# Design review: a nanobody against a RelE/StbE family toxin

The starting design was a nanobody (VHH) that sat against a helical surface of its target, a type II toxin-antitoxin system mRNA interferase toxin of the RelE/StbE family from Roseateles. All structures and outcomes here were predicted computationally, and none was tested by experiment.

Target sequence: MAIRWTRGALRNLQDLLAYIAADNPGRAVTFARELKDKIECLDEFPGLGHAGRMPGTRELVLHANYRVIYRTHAGTVQVLRIQHNAMRPR

Starting nanobody: QVQLQESGGGLVQAGGSLRLSCAASGSLSGIDGMTWYRQAPGKQREWVATMILLIINIYASSVEGRFTLSRDNAKNTVYLQMNSLKPEDTAVYYCNLRQNGVDYWGQGTQVTVSS

The predicted pose of the binder on its target:
């Protein structure tokens, strides 16, 4: 399956990488490669994640504190958001 | 061994534009990232912008919206388009290329923005 990034997902990725790069540009580069490699697995294994919070979505843990929210649409994997793991309500 | 050559620096009035080039001695295919840093006299070196995996462009908050990364693969060159320049952008700009865990550095190019 082809993988398509929504503009929102690309902005999520850029924001998190820029935050890291402010202190450590080299780590931003290596972290981006780690995330990209995991997301690219979805082209062969779109079911790799688990059922998402929103109906029709799936979620894949990318890193200890990050997940991707995605769906399969029209024969493609659509990357919808990259999200920091949710903080618990009190 | 990769060699980097920066160019395009110079003197420009505030509000003006410059385009910096970072030419690599080899193919950009397979690099991890290319980063622009800058250093003003008496200041620490500052991150400016990074092109990650040739596809993801990220910018320091101080330059976002004014500076834009691009590339020309045929020339093995990454560009930094600098618009709406301010006196505080005055610095020596350095290009860094990261490949297979190794950093390569250029010699730097001076950018001077007069008010």

Numbering runs sequentially along each chain and follows no antibody scheme. The binder's CDR2 laid I52, L53, I56 and I58 across a largely nonpolar target patch that included L13, L17, A18, V29 and A32. In CDR1, D32 formed a salt bridge with target R33. From the framework, Y37 and W47 rested on target P25, with W47 also covering target A21 and A22. Each design added one mutation to the incumbent, the best design up to that point, and was compared with it.

## CDR2 beside target Q14 and K36

The first design carried N57→Q, lengthening a CDR2 amide that only grazed target Q14. The predicted effect was neutral, and the starting design remained the incumbent. Glutamine made the same marginal contact, so the extra reach apparently added nothing.

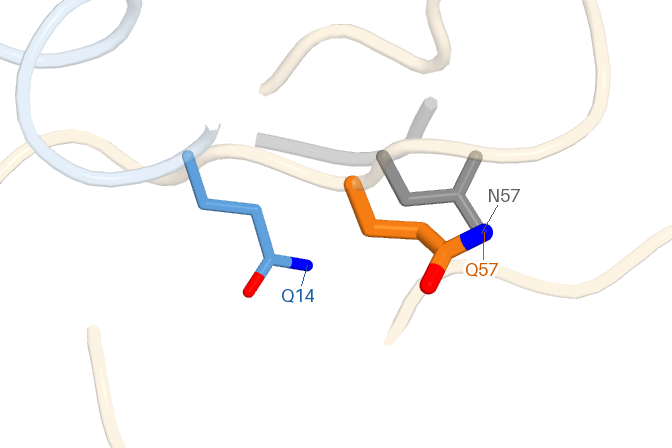
N57→Q near target Q14, with the old side chain in gray, the new one in orange and the target in blue. Only one of the repeated predictions is pictured each time, with dashes for its possible hydrogen bonds; the text follows the consensus of the predictions, so the two can differ.

L53→H replaced a CDR2 leucine lying against target A32, R33 and K36. This design came out level in the prediction and was not kept. Histidine retained only the packing on target R33, and binder I56 lost target L17, which suggested that these lost contacts were dispensable.

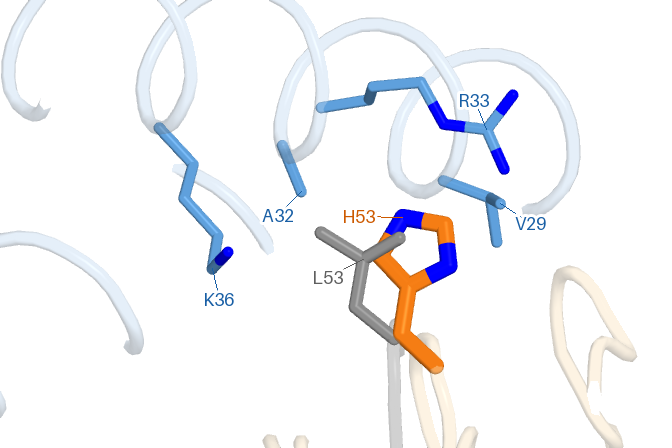
L53→H with target V29, A32, R33 and K36.

## Around target V29 and R33

G33→T added a branched side chain in CDR1, where glycine had just brushed target V29. It was strongly disfavored by the calculation and was dropped. No reliable binding pose emerged, perhaps because the site lacked room for a side chain or the loop needed glycine's backbone freedom.

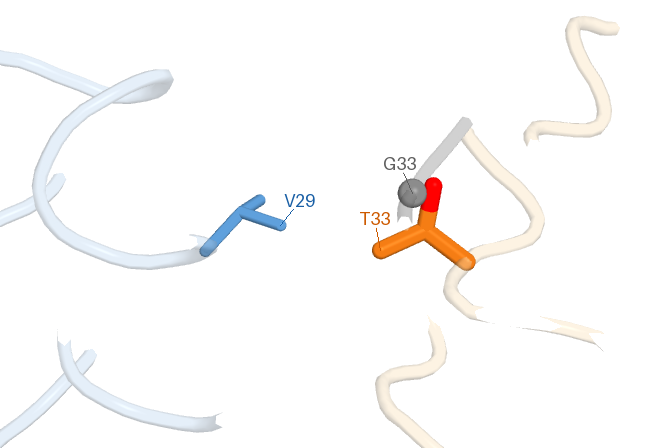
G33→T beside target V29.

D32→L exchanged the CDR1 aspartate that paired with target R33 for a nonpolar residue. The result was a much poorer predicted binder than the incumbent. The complex could not be modelled with confidence, plausibly because leucine offered the arginine neither an opposite charge nor a side-chain hydrogen bond.

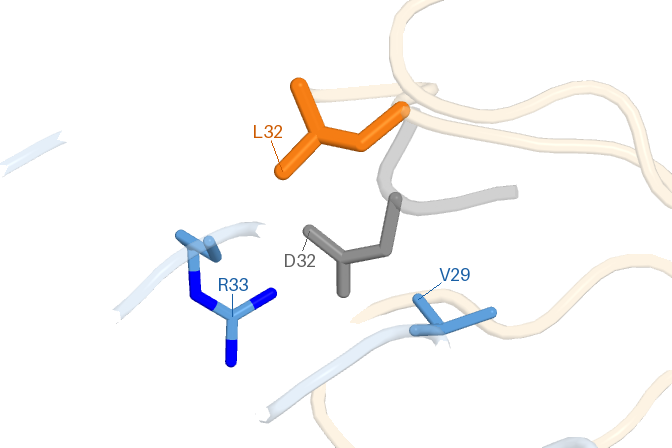
D32→L laid onto the incumbent's pose, with target V29 and R33.

I52→Y put an aromatic ring where a CDR2 isoleucine nestled among target L17, V29 and A32. The predicted effect was strongly negative, so isoleucine stayed. The nanobody had no dependable placement, and tyrosine was probably too long or too polar for this aliphatic cluster.

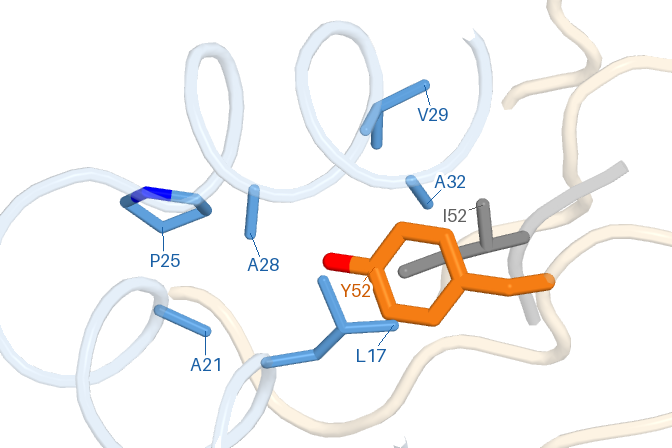
I52→Y among target L17, A21, P25, A28, V29 and A32.

## The target helix at L17 and neighboring V29

I56→F enlarged a CDR2 residue in contact with target L13 and L17. The calculation had no real preference, and the incumbent stood. Phenylalanine kept both contacts and spread onto target L10 and Q14, so wider nonpolar coverage here seemed to be worth little by itself.

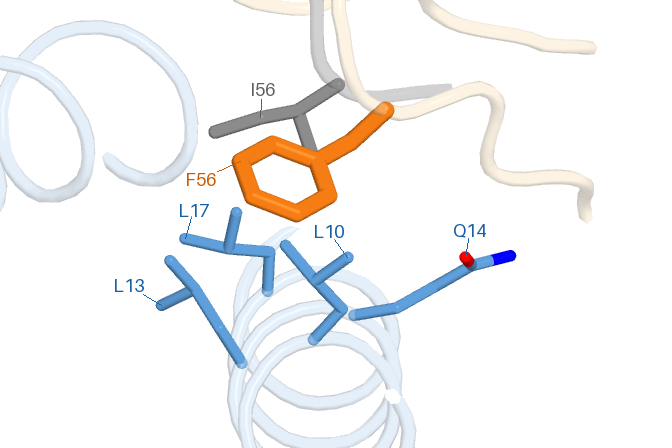
I56→F with target L10, L13, Q14 and L17.

I58→W introduced the largest side chain at a CDR2 position resting on target Q14, L17 and A18. The design came out far behind in the prediction and was set aside. Its binding mode was uncertain, and the fused rings may have been too broad to lie against the helix.

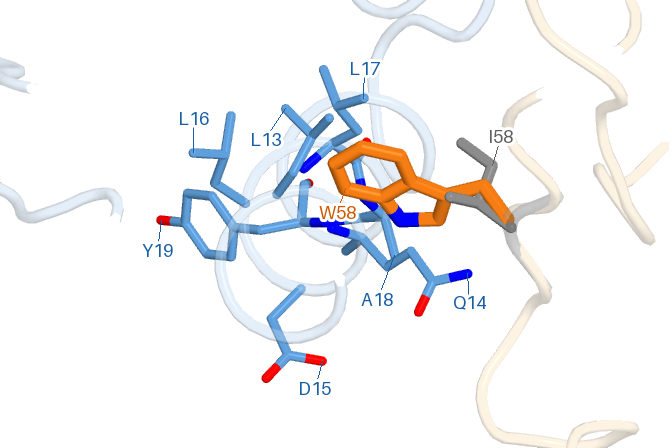
I58→W laid onto the incumbent's pose, with target L13 through Y19.

I58→E placed a carboxylate at the same site, where isoleucine met target Q14, L17 and A18. The calculation strongly disfavored it. No trustworthy pose was found, consistent with the cost of stripping water from a charge next to leucine and alanine.

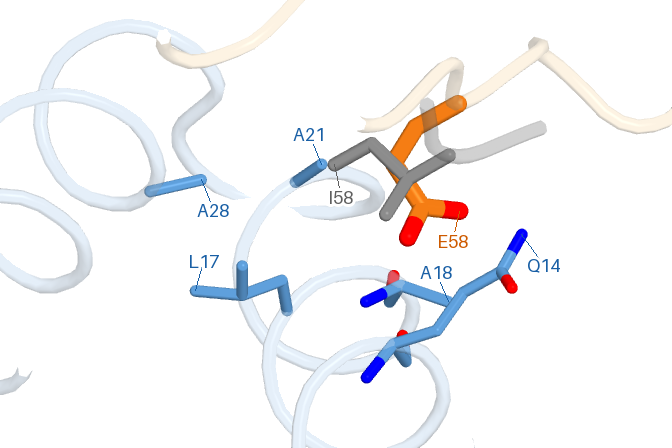
I58→E with target Q14, L17, A18, A21 and A28.

In CDR1, G33→L substituted a hydrophobic side chain for the glycine that skimmed target V29. This was a far poorer predicted binder, and glycine was retained. As with threonine, the pose was unresolved. Since polar and nonpolar replacements fared alike, space or backbone shape was the likelier constraint.

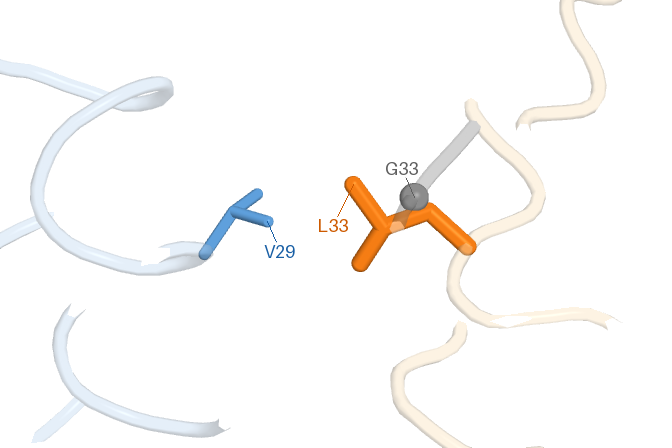
G33→L beside target V29.

I58→F swapped the branched side chain on target Q14, L17 and A18 for a flat, nonpolar ring. The predicted effect was large and negative, leaving the starting design in place. There was no reliable complex, and hence no contacts to explain the result.

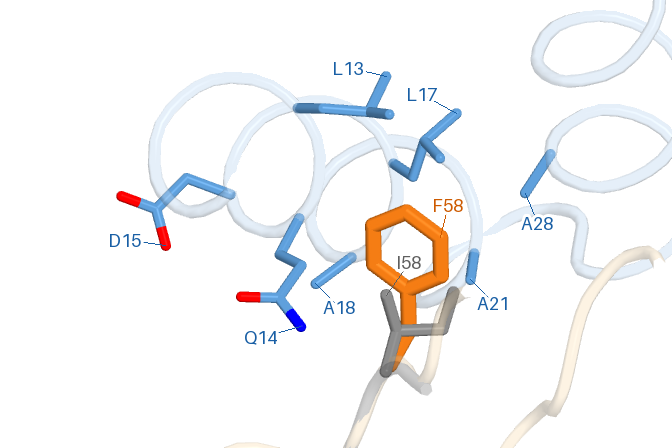
I58→F laid onto the incumbent's pose, with target residues including Q14, L17, A18 and A21.

## CDR2 across the target helices

L53→W installed an indole where leucine had touched target A32, R33 and K36. This design came out ahead in the prediction and became the incumbent. Tryptophan kept target A32 and K36, gave up packing on R33, and reached target W5 and L13. Elsewhere, binder I56 traded target L17 for Q14, and binder R98 met target T30. The large ring probably helped by spanning a surface that neither leucine nor histidine could, though the neighboring shifts may have contributed.

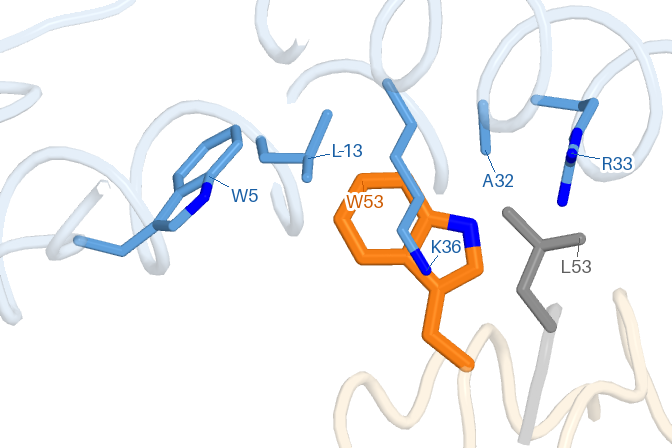
L53→W with target W5, L13, A32, R33 and K36.

With W53 carried forward, N57→S shortened a binder residue that now made a backbone hydrogen bond with target Q14. The prediction was essentially unchanged, so asparagine stayed. Serine preserved the bond, and together with the glutamine result this suggested that the side chain mattered little.

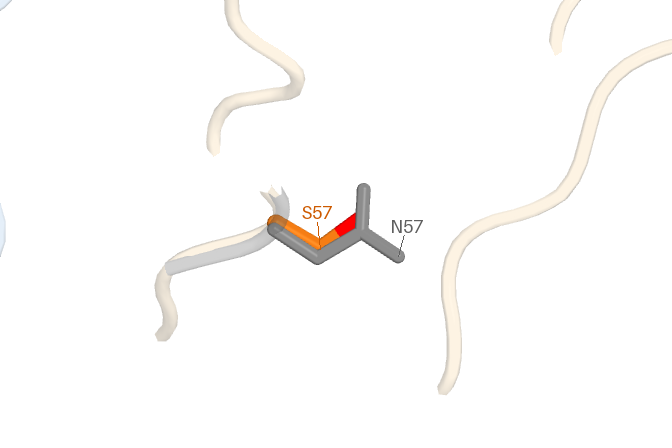
N57→S, with no target residue near enough to be drawn.

T50→W added bulk at a CDR2 threonine in only faint contact with target V29. The design fell far behind the incumbent in the prediction. It could not be placed reliably, possibly because the indole crowded the target or the binder's own loop. A sparse contact need not mean that there is space to fill.

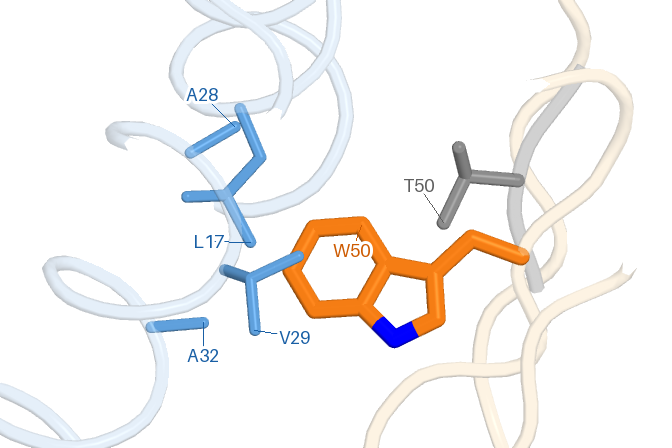
T50→W with target L17, A28, V29 and A32.

I58→Y brought a phenol ring to the binder site facing target Q14, L17 and A18. The predicted effect was neutral, and the mutation was not adopted. Tyrosine left target Q14, held L17 and A18, and added A21 and A28. Binder W47 gained target A18, while binder I56 lost target Q14. A ring could therefore fit here, and the contacts did not explain the contrast with phenylalanine. Either the hydroxyl or the presence of binder W53 might have made the difference.

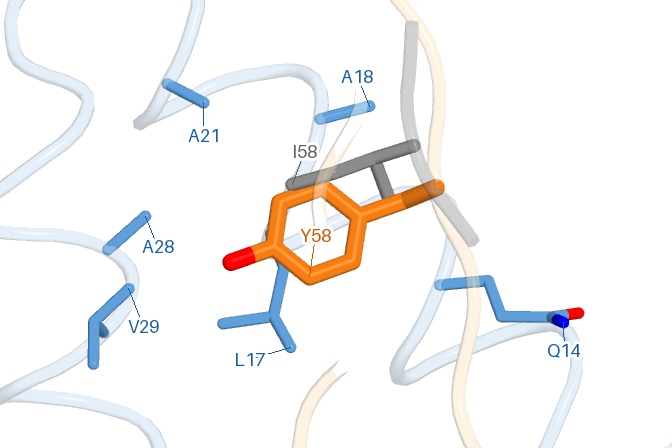
I58→Y with target Q14, L17, A18, A21, A28 and V29.

I58→V trimmed one carbon from the isoleucine lying on target Q14, L17 and A18. It gave a poorer predicted binder and was discarded. Valine touched target A18 and A21 but no longer Q14 or L17, while binder I52 picked up target A28. The loss of target L17, which both isoleucine and tyrosine reached, was a likely cause.

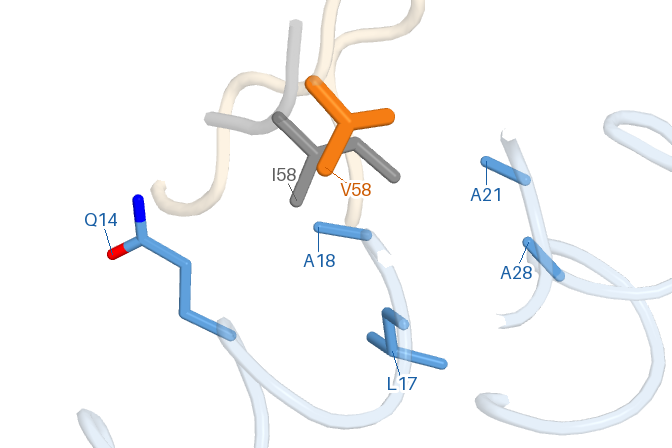
I58→V with target Q14, L17, A18, A21 and A28.

## The polar margins at target Q14 and R33

I56→T put a small hydroxyl-bearing residue in place of the isoleucine touching target L13 and Q14. The calculation favored it, and this design, carrying W53 and T56, became the incumbent. Threonine both packed against target Q14 and hydrogen-bonded to it. Binder I55 gained target A32 and K36, and binder W47 gained target A18. Meanwhile, binder I52 lost target L17, and binder W53 lost target W5 and L13. A polar partner for the glutamine probably drove the gain, perhaps helped by the reseating of the loop.

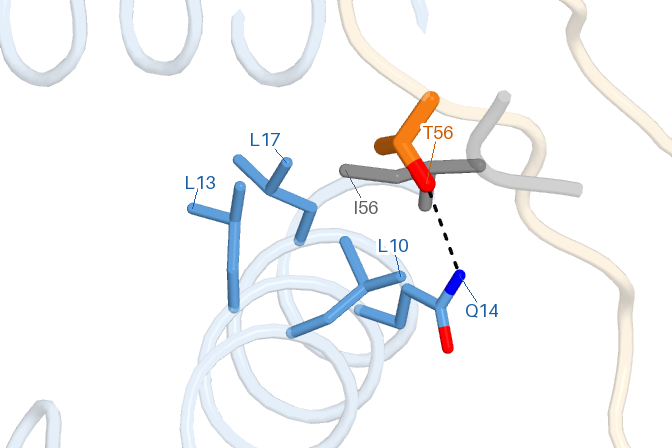
I56→T with target L10, L13, Q14 and L17.

T56→V replaced the hydroxyl of the threonine bonded to target Q14 with a methyl group, keeping nearly the same shape. The predicted effect was strongly negative, and threonine was kept. Valine still lay against target Q14 but made no hydrogen bond, which pointed to the hydroxyl, more than small size, as the source of threonine's advantage.

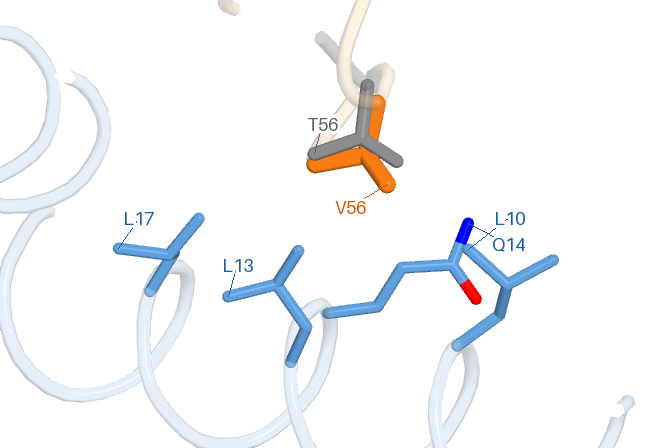
T56→V with target L10, L13, Q14 and L17.

I31→V shortened a CDR1 residue at the fringe of target R33. The design was neither favored nor disfavored, and the incumbent stood. Valine was just as peripheral, so this side chain probably contributed little to the interface.

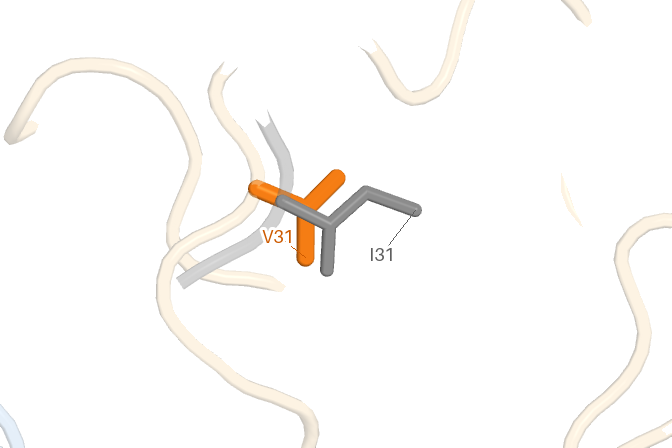
I31→V, with no target residue close enough to be shown.

## The interface as a whole

The best design overall combined L53→W and I56→T. It was a far better predicted binder than the starting design, and its interface was modelled with confidence.

Final nanobody: QVQLQESGGGLVQAGGSLRLSCAASGSLSGIDGMTWYRQAPGKQREWVATMIWLITNIYASSVEGRFTLSRDNAKNTVYLQMNSLKPEDTAVYYCNLRQNGVDYWGQGTQVTVSS

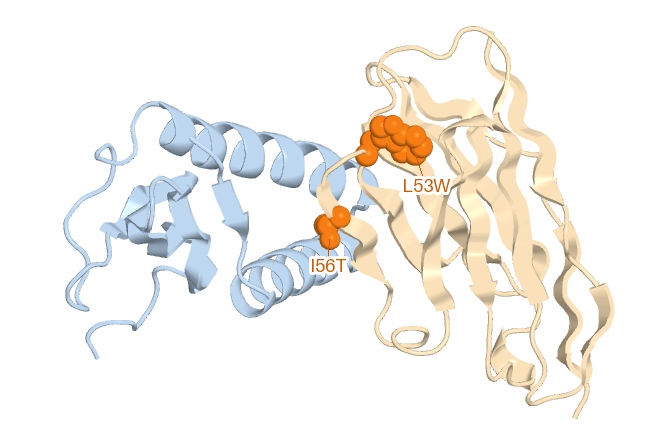
The final complex, with the target in pale blue, the binder in pale orange and the side chains of binder W53 and T56 as orange spheres.

The predictions favored a closely fitted nonpolar center with polar partners at its margins. In the center, binder I52 covered target V29 and A32, binder I55 lay on target A32, R33 and K36, and binder I58 met target Q14, L17 and A18. Framework Y37 and W47 supplied aromatic surface around target P25. At the margins, binder T56 hydrogen-bonded to target Q14, and framework E64, which was never varied, formed a salt bridge with target R11. Binder D32 and W53 each ended with a backbone hydrogen bond to target R33, so their earlier side-chain contacts may not fully account for their value.

In a binder for this surface, the calculation preferred a small hydroxyl side chain at 56, tryptophan at 53, aspartate at 32, glycine at 33, and isoleucine at 52 and 58, with tyrosine an even substitute at 58 in the one background tried. It was indifferent to the conservative mutations at 31 and 57. The changes it argued against were large aromatics at 50 or 52, a side chain at 33, leucine at 32, valine in place of T56, and glutamate, valine, phenylalanine or tryptophan at 58.